The target was a fungal HPt domain-containing protein, a member of the histidine phosphotransfer family. Its site was mostly helical, with hydrophobic L7, M10, F18, I22 and F55, a stretch of small residues from G58 to A62, and polar groups including Q6, N25, Q29, H54 and K57.

Target sequence: MTTFDQLLDMDDEDDHGFSFSIVSNYFEQAEATFKEMDTALNKGDLSELSRLGHFLKGSSAAIGLSKVKKTCERIQNIGNRQDGEERLTEAEALKRIESLLEQVKEEYAEAEAHLKSIYEEAR

Starting design, a 91-residue minibinder: SPSPRKEEKEDLIDLLEFVVSAVDVIRKMDSEQLRRFIRIPVRVVLEDDDDLEDVVDALFDVFLDFIHNGDGSPEELQDDVTDVIDRLLNQ

Computed backbone of the complex, before any changes:
């Protein structure tokens, strides 16, 4: 049973309002976090990018969005100038996070559409 | 190398930051809903661990106290969550 299936199982059979409120809170926070990441990237603030990646990694894992989680984990680590065993300069880290931020927004949009379709079908 | 519990503690703290951030949703939950919601991130990290229900029970008490007292901040809640996880999973 997937993590998202466990959220759905908390609902009454005919009413997904409870799990939808949790998922809607995630959408709101994720979209706000992407805007904060855009701001941090424009300022070159790697510490803030790492903090924001850490937050979205955790929240995405709690909802069961593994692709978003994995990309956020890379953003978190690269914000600390680490990519696997590679140590990065500030400029290298910012360049990679710019690419990863574009990637994670696409992964998020796909996940958001998928989750919304599940709730639309359950109506 | 770090102990096996160190990664589990860090992962659980990360996942519970989302639960803390959702306090407006959590305040609307009854006790059964709250316990089931807390169990989800705990199960992601601990799976079949014998400590799972003890961790869920301790976290449930922390969140319930926060909701009922109403005078704490999200930062204090996160600190309390972290302390509970450190205490229960510290080996």
């Amino acid at each position: 049973m997937t993590t998202f299936d466990q959220l759905l199982d908390m609902d009454d059979e005919d009413d997904h309002g409870f799990s939808f409120s949790i998922v809607s809170n995630y959408f709101e926070q994720a979209e706000a976090t992407f805007k904060e990441m855009d701001t941090a990237l424009n300022k070159g603030d790697l510490s803030e990018l790492s903090r924001l990646g850490h937050f979205l990694k955790g929240s995405s894992a709690a909802i069961g969005l593994s692709k978003v989680k994995k990309t956020c984990e890379r953003i978190q680590n690269i914000g600390n100038r680490q990519d696997g065993e590679e140590r990065l300069t500030e400029a290298e880290a910012l360049k990679r996070i710019e690419s990863l931020l574009e990637q994670v927004k696409e992964e998020y949009a796909e996940a958001e559409a998928h989750l919304k379709s599940i709730y639309e079908e359950a109506r | 190398s770090p102990s096996p519990r160190k990664e589990e503690k860090e992962d659980l703290i990360d996942l519970l930051e989302f639960v803390v951030s959702a306090v407006d949703v959590i305040r609307k939950m009854d006790s059964e809903q709250l316990r089931r919601f807390i169990r989800i991130p705990v199960r992601v990290v601990l799976e079949d661990d014998d400590d799972l229900e003890d961790v869920v029970d301790a976290l449930f008490d922390v969140f319930l106290d926060f909701i009922h007292n109403g005078d704490g901040s999200p930062e204090e809640l996160q600190d309390d969550v972290t302390d509970v996880i450190d205490r229960l999973l510290n080996q």

All structures were predicted, and every statement about binding came from computation on those models, with nothing measured. Edits refer to binder residues, and each variant was built on, and compared with, the best design so far.

R43G removed a helix 2 arginine that hydrogen-bonded to target Q6. In this variant, the predicted interaction with the target was preserved. The glycine made no steady contact, while binder V44 settled against target T3. The hydrogen bond seemed dispensable, but the starting design stayed in place.

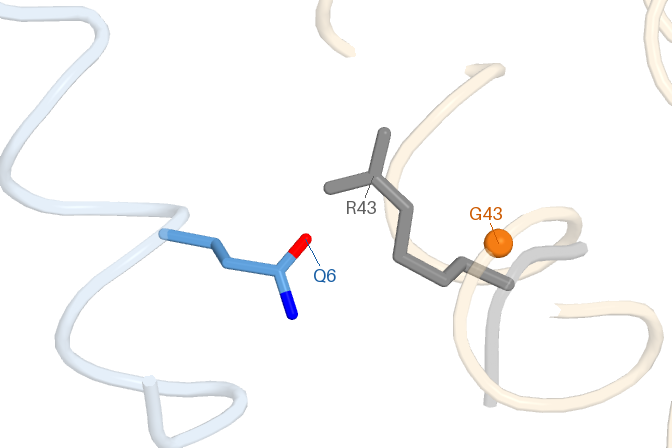
R43G beside target Q6, with the old side chain in gray, the new one in orange and target residues in blue. Each close-up shows one of several predicted models, with close polar atoms joined by dashes; some don't hold up in repeat predictions, and the text doesn't count them.

A22L replaced a helix 1 alanine that only grazed target N25 and Q29. The variant behaved in the model as a greatly improved binder. The leucine rested against target I22 and N25, and binder K28 and M29 reached target F18 and M10, respectively. The larger hydrophobic side chain probably filled space that alanine had left empty. A22L was carried forward.

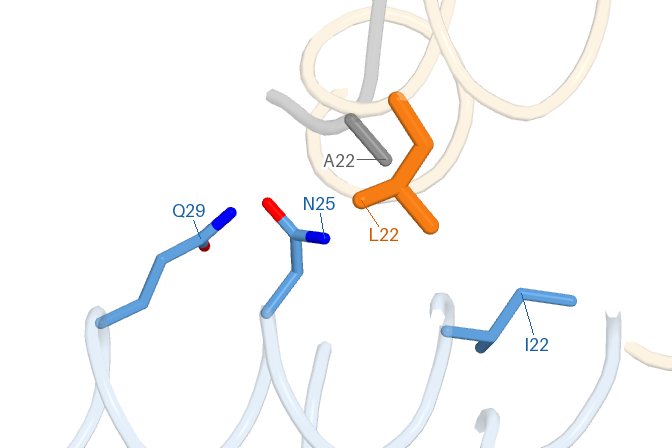
A22L with target I22, N25 and Q29.

S21H changed the helix 1 serine that hydrogen-bonded to target Q29. This variant was expected to bind less tightly than the best design so far. The histidine lay against target F55 without that bond, and binder L22 lost target I22. The ring may have nudged the helix out of its close fit.

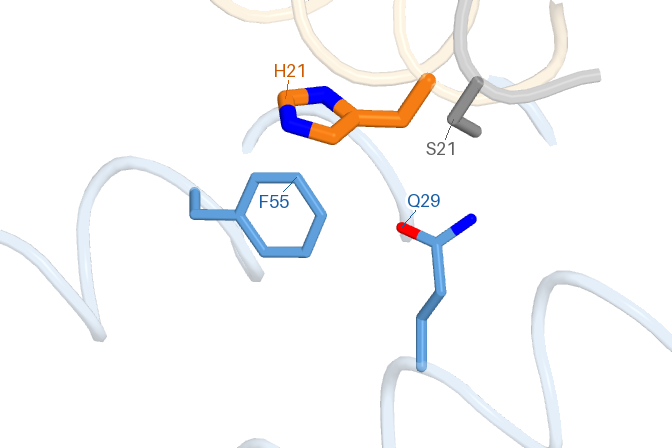
S21H with target Q29 and F55.

K28L replaced a helix 1 lysine that leaned on target F18. The modelled interaction held at about the same strength. The leucine found no steady partner, suggesting that the lysine's contact had contributed little. The edit was not kept.

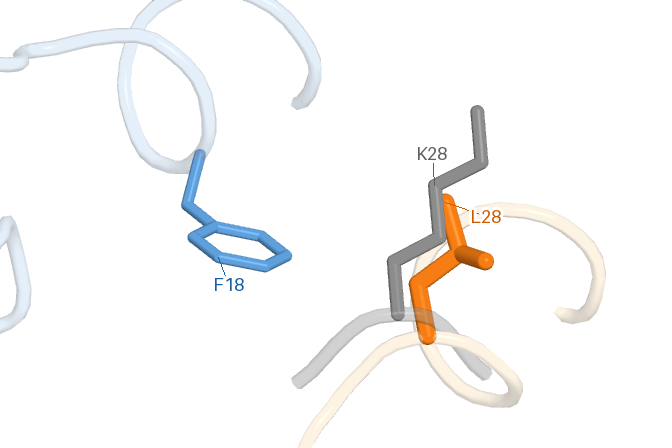
K28L with target F18.

D30N/F37G altered a loop aspartate with no steady target contact and a helix 2 phenylalanine nestled against target L7, M10 and I22. The prediction was a compromised binder. N30 stayed clear of the target, and G37 only brushed target M10. Loss of the ring from this hydrophobic patch was the likelier cause, although the edits were not tested separately.

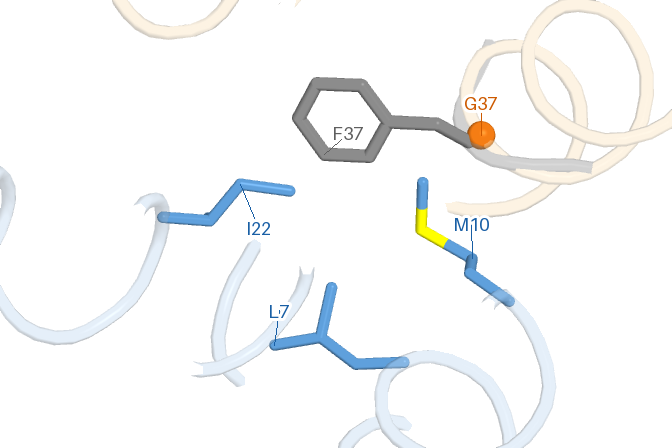
F37G with target L7, M10 and I22.

K28P/F37A changed the same phenylalanine along with the lysine lying on target F18. The variant was predicted to bind less tightly. P28 had no steady contact, and A37 made only glancing contact with target F18. Alanine probably left the patch underfilled, but proline could also have disturbed the end of helix 1.

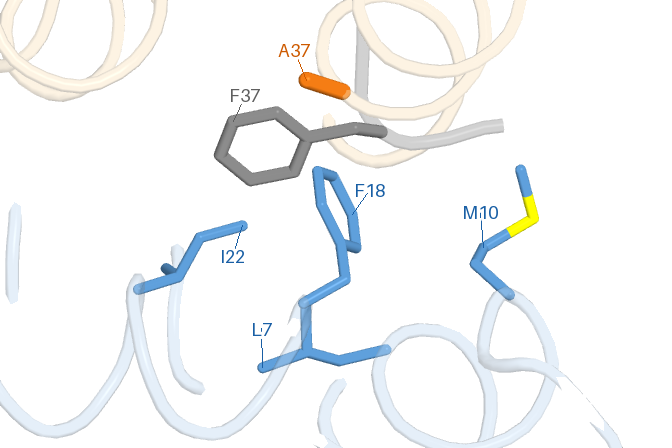
F37A with target L7, M10, F18 and I22.

D30S/I40T changed the noncontacting loop aspartate and a helix 2 isoleucine that sat on target Q6 and L7. The computed interaction was weakened. S30 made no steady contact, and T40 scarcely reached target T3 and Q6. A smaller, more polar residue at 40 plausibly covered this surface less well, though an effect of D30S could not be excluded.

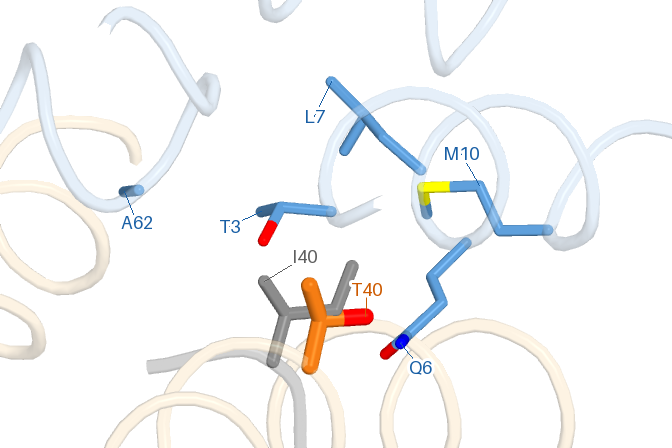
I40T with target T3, Q6, L7, M10 and A62.

L22F put an aromatic ring in place of the leucine touching target I22 and N25. The variant behaved in the model as a severely compromised binder. No reliable bound arrangement emerged, so there were no contacts to inspect. The rigid ring may have been too bulky for the space.

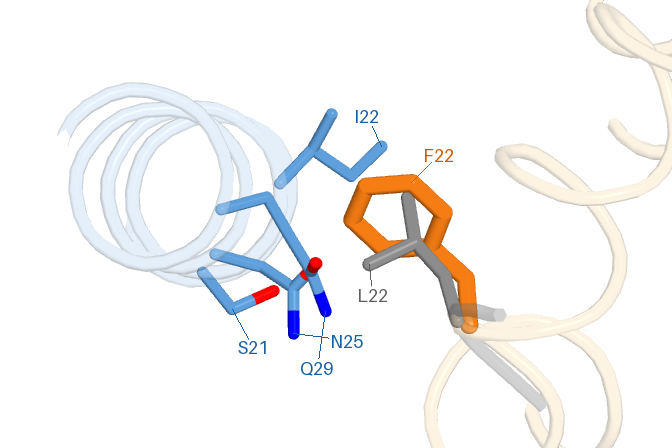
L22F with target S21, I22, N25 and Q29.

L22R gave the same position, next to target I22 and N25, a long charged side chain. This variant was expected to bind less tightly. The arginine kept N25 but lost I22, consistent with a preference here for a medium-sized aliphatic residue.

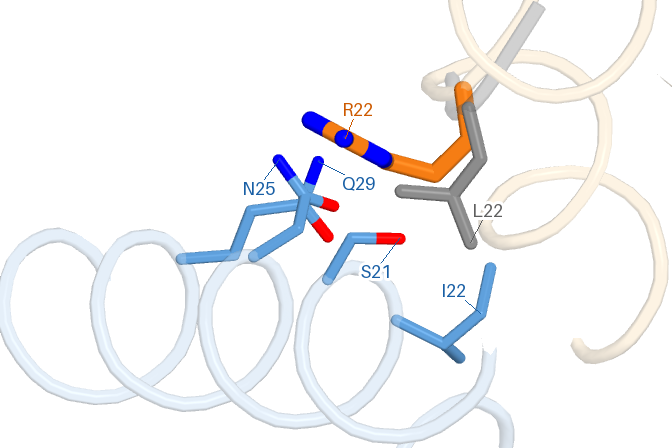
L22R with target S21, I22, N25 and Q29.

F18I/F37W changed two binder phenylalanines: F18 in helix 1, surrounded by target I22, Y26, Q29, S59, A62 and I63, and F37, against target L7, M10 and I22. The predicted interaction was drastically weakened. The model could not place the binder with confidence. Isoleucine might have underfilled one pocket, or tryptophan crowded the other.

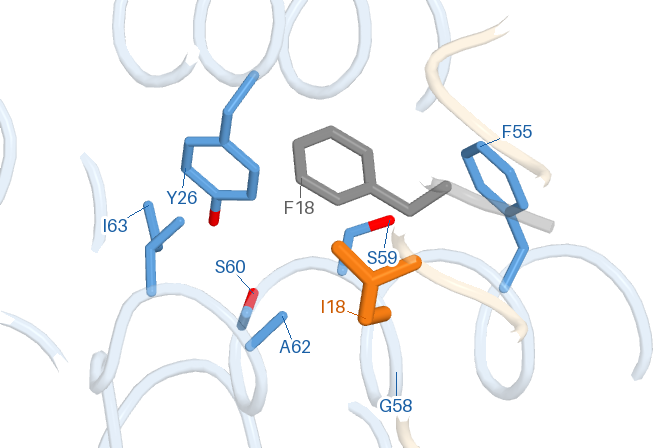
F18I with target Y26, F55, G58, S59, A62 and I63.

D14W/F37T replaced a helix 1 aspartate that touched and hydrogen-bonded to target H54, together with F37 on its hydrophobic patch. The prediction was a far poorer binder, with no dependable complex to examine. A bulky ring at a polar contact and a small polar residue at a hydrophobic one could each have been responsible.

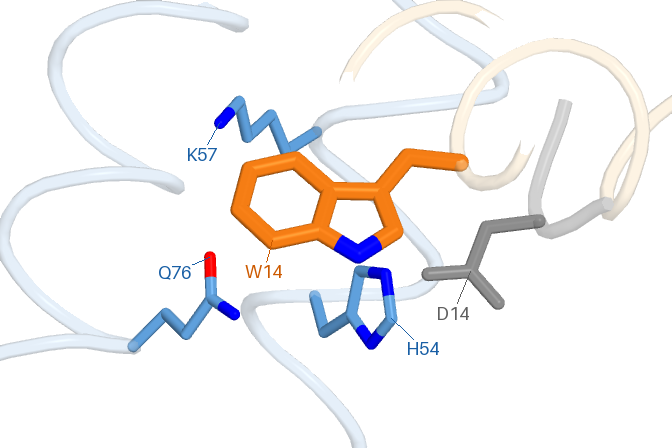
D14W with target H54, K57 and Q76.

D14E/P41Q lengthened the aspartate bonded to target H54 and replaced a helix 2 proline that had no steady contact. The variant was predicted to bind much more tightly. E14 lay against H54, while binder D11 took over the hydrogen bond and formed a salt bridge with target K57. Q41 touched target A62 and hydrogen-bonded to its backbone. Removing proline may also have steadied helix 2. Neither edit could be credited alone, and both were carried forward.

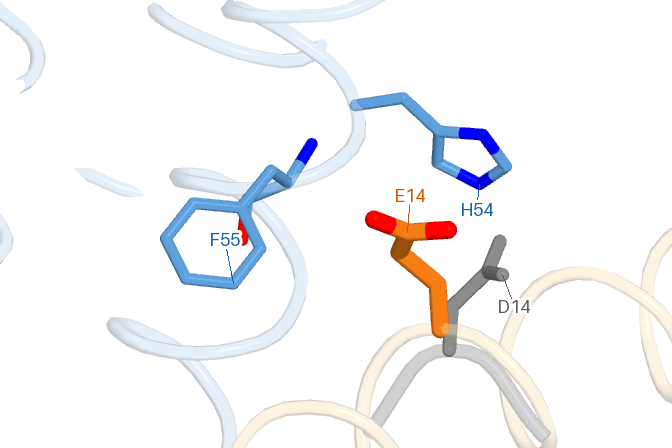
D14E with target H54 and F55.

L22I/I40V changed the leucine on target I22 and N25 and shortened the isoleucine on target Q6, L7 and M10. The modelled interaction was preserved. The new isoleucine kept both partners, V40 lost only M10, and binder E14 took over the hydrogen bond to target H54 from D11. Similar aliphatic side chains seemed acceptable, at least together, but the pair was not adopted.

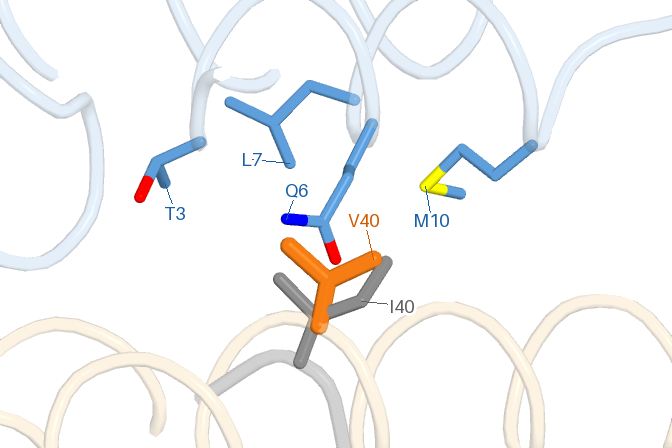
I40V with target T3, Q6, L7 and M10.

G72K changed a loop glycine with no steady target contact. The variant behaved in the model as an equivalent binder. The lysine also lay away from the target, which probably explained the lack of effect, and it was not kept.

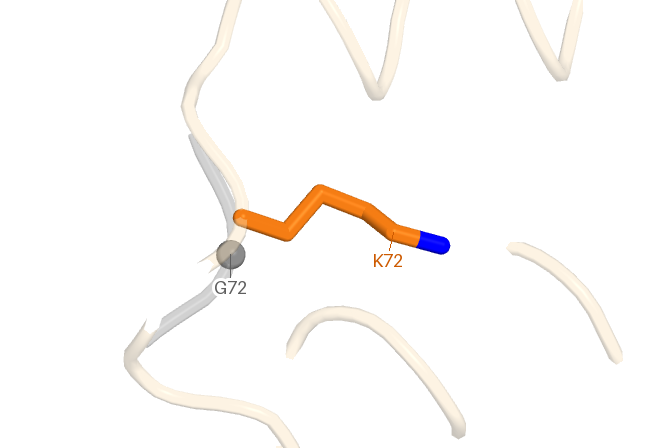
G72K, with no target residue near enough to draw.

V25T introduced a hydroxyl at the helix 1 valine touching target F18. This variant was expected to bind as well as the best design so far. The similarly shaped threonine kept that contact and hydrogen-bonded to target S21, perhaps only replacing a bond to water. Valine was retained.

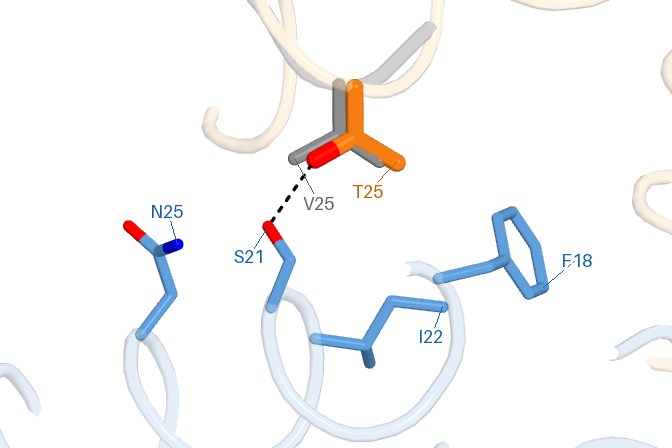
V25T with target F18, S21, I22 and N25.

Q41F replaced the glutamine that touched target A62 and bonded to its backbone. The computed interaction was weakened. The phenylalanine rested on target L7 and A62 but could not form the hydrogen bond, which apparently mattered more than extra hydrophobic contact.

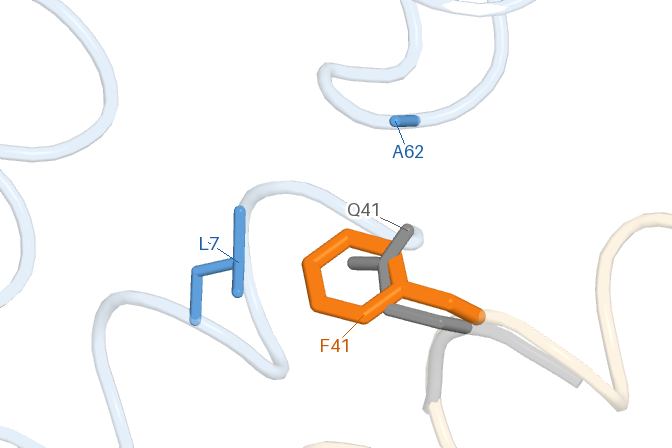
Q41F with target L7 and A62.

L15Q made a polar substitution at the helix 1 leucine covering target G58, A61 and A62. The prediction was a binder equivalent to the best design so far. The glutamine still covered G58 and A62, suggesting that this surface did not demand a hydrophobic partner. Leucine stayed.

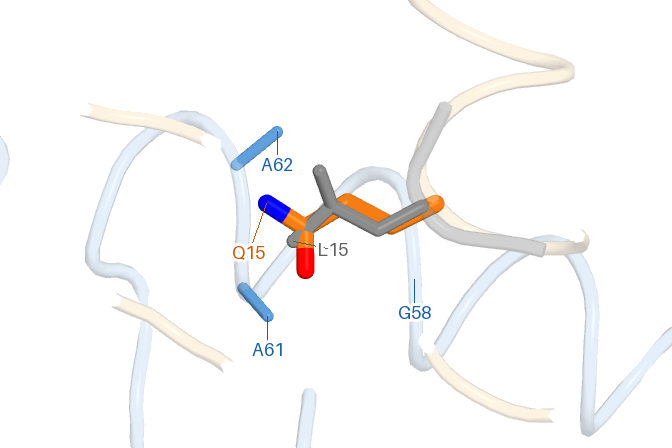
L15Q with target G58, A61 and A62.

M29L replaced a loop methionine that by now touched only target F18. The variant was predicted to bind more tightly. The leucine contacted both target M10 and F18, its branched, less flexible side chain probably fitting between them better. M29L was carried forward.

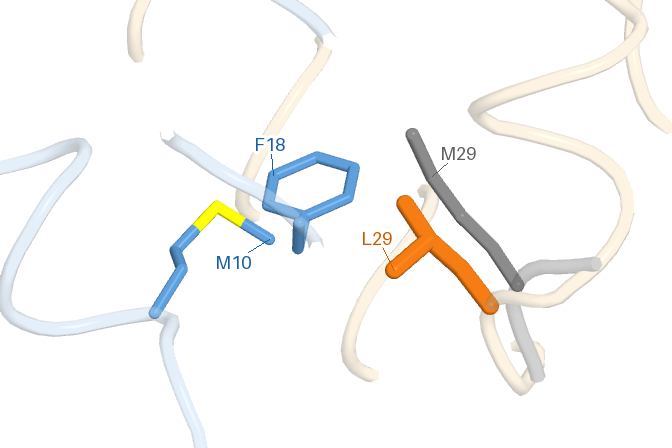
M29L with target M10 and F18.

L29M/I40N reverted that leucine, on target M10 and F18, and replaced the isoleucine then touching target Q6 and M10. The modelled interaction was weakened. Both positions lost M10, with M29 keeping F18 and N40 keeping Q6. Since the reversion alone would undo the preceding gain, the cost of asparagine remained uncertain.

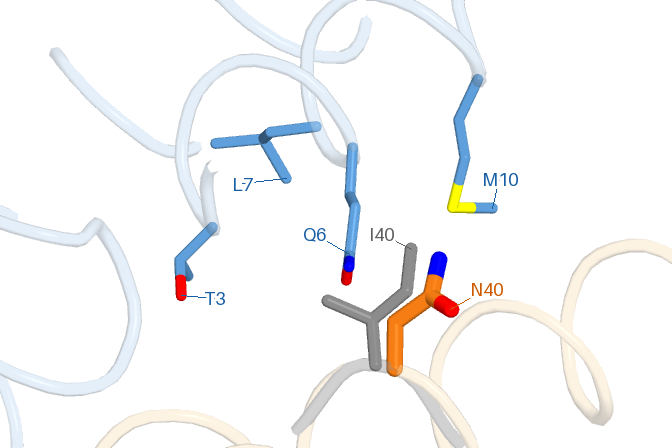
I40N with target T3, Q6, L7 and M10.

The best design overall was D14E/A22L/M29L/P41Q. It had a confidently modelled interface and was predicted to bind far better than the starting design.

Final sequence: SPSPRKEEKEDLIELLEFVVSLVDVIRKLDSEQLRRFIRIQVRVVLEDDDDLEDVVDALFDVFLDFIHNGDGSPEELQDDVTDVIDRLLNQ

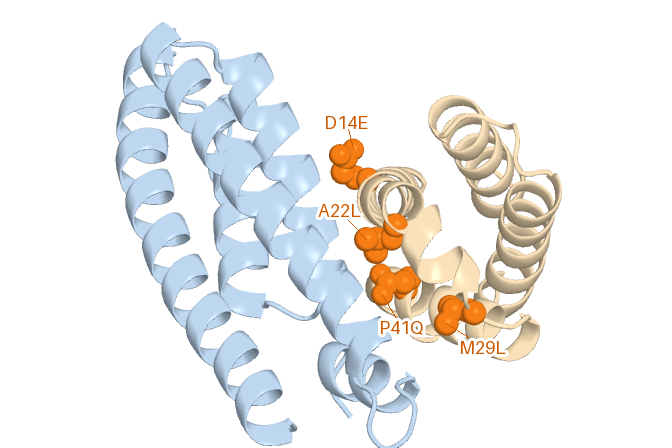
The final complex, with the target in pale blue, the binder in pale orange and side chains that differ from the start as orange spheres.

For this target, the predictions favored a closely fitted hydrophobic center. Binder position 22 called for a medium aliphatic side chain against target I22 and N25, and position 29 for leucine against target M10 and F18. The binder's F18 sat among target I22, Y26 and A62, its F37 covered target L7, M10, F18 and I22, and an aliphatic residue at 40 lay by target Q6 and M10. These three looked worth keeping, though they were only ever changed alongside other edits.

Around that center, the models favored acidic residues at binder positions 11 and 14 facing target H54 and K57, serine at 21 bonding to target Q29, and glutamine at 41 reaching the backbone of target A62. Positions 15, 25, 28, 43 and 72 tolerated the single edits tried. The predictions argued against rings at 21, 22 or 41, against alanine or arginine at 22 and, less certainly, against tryptophan at 14, shrinking either phenylalanine or making position 40 polar.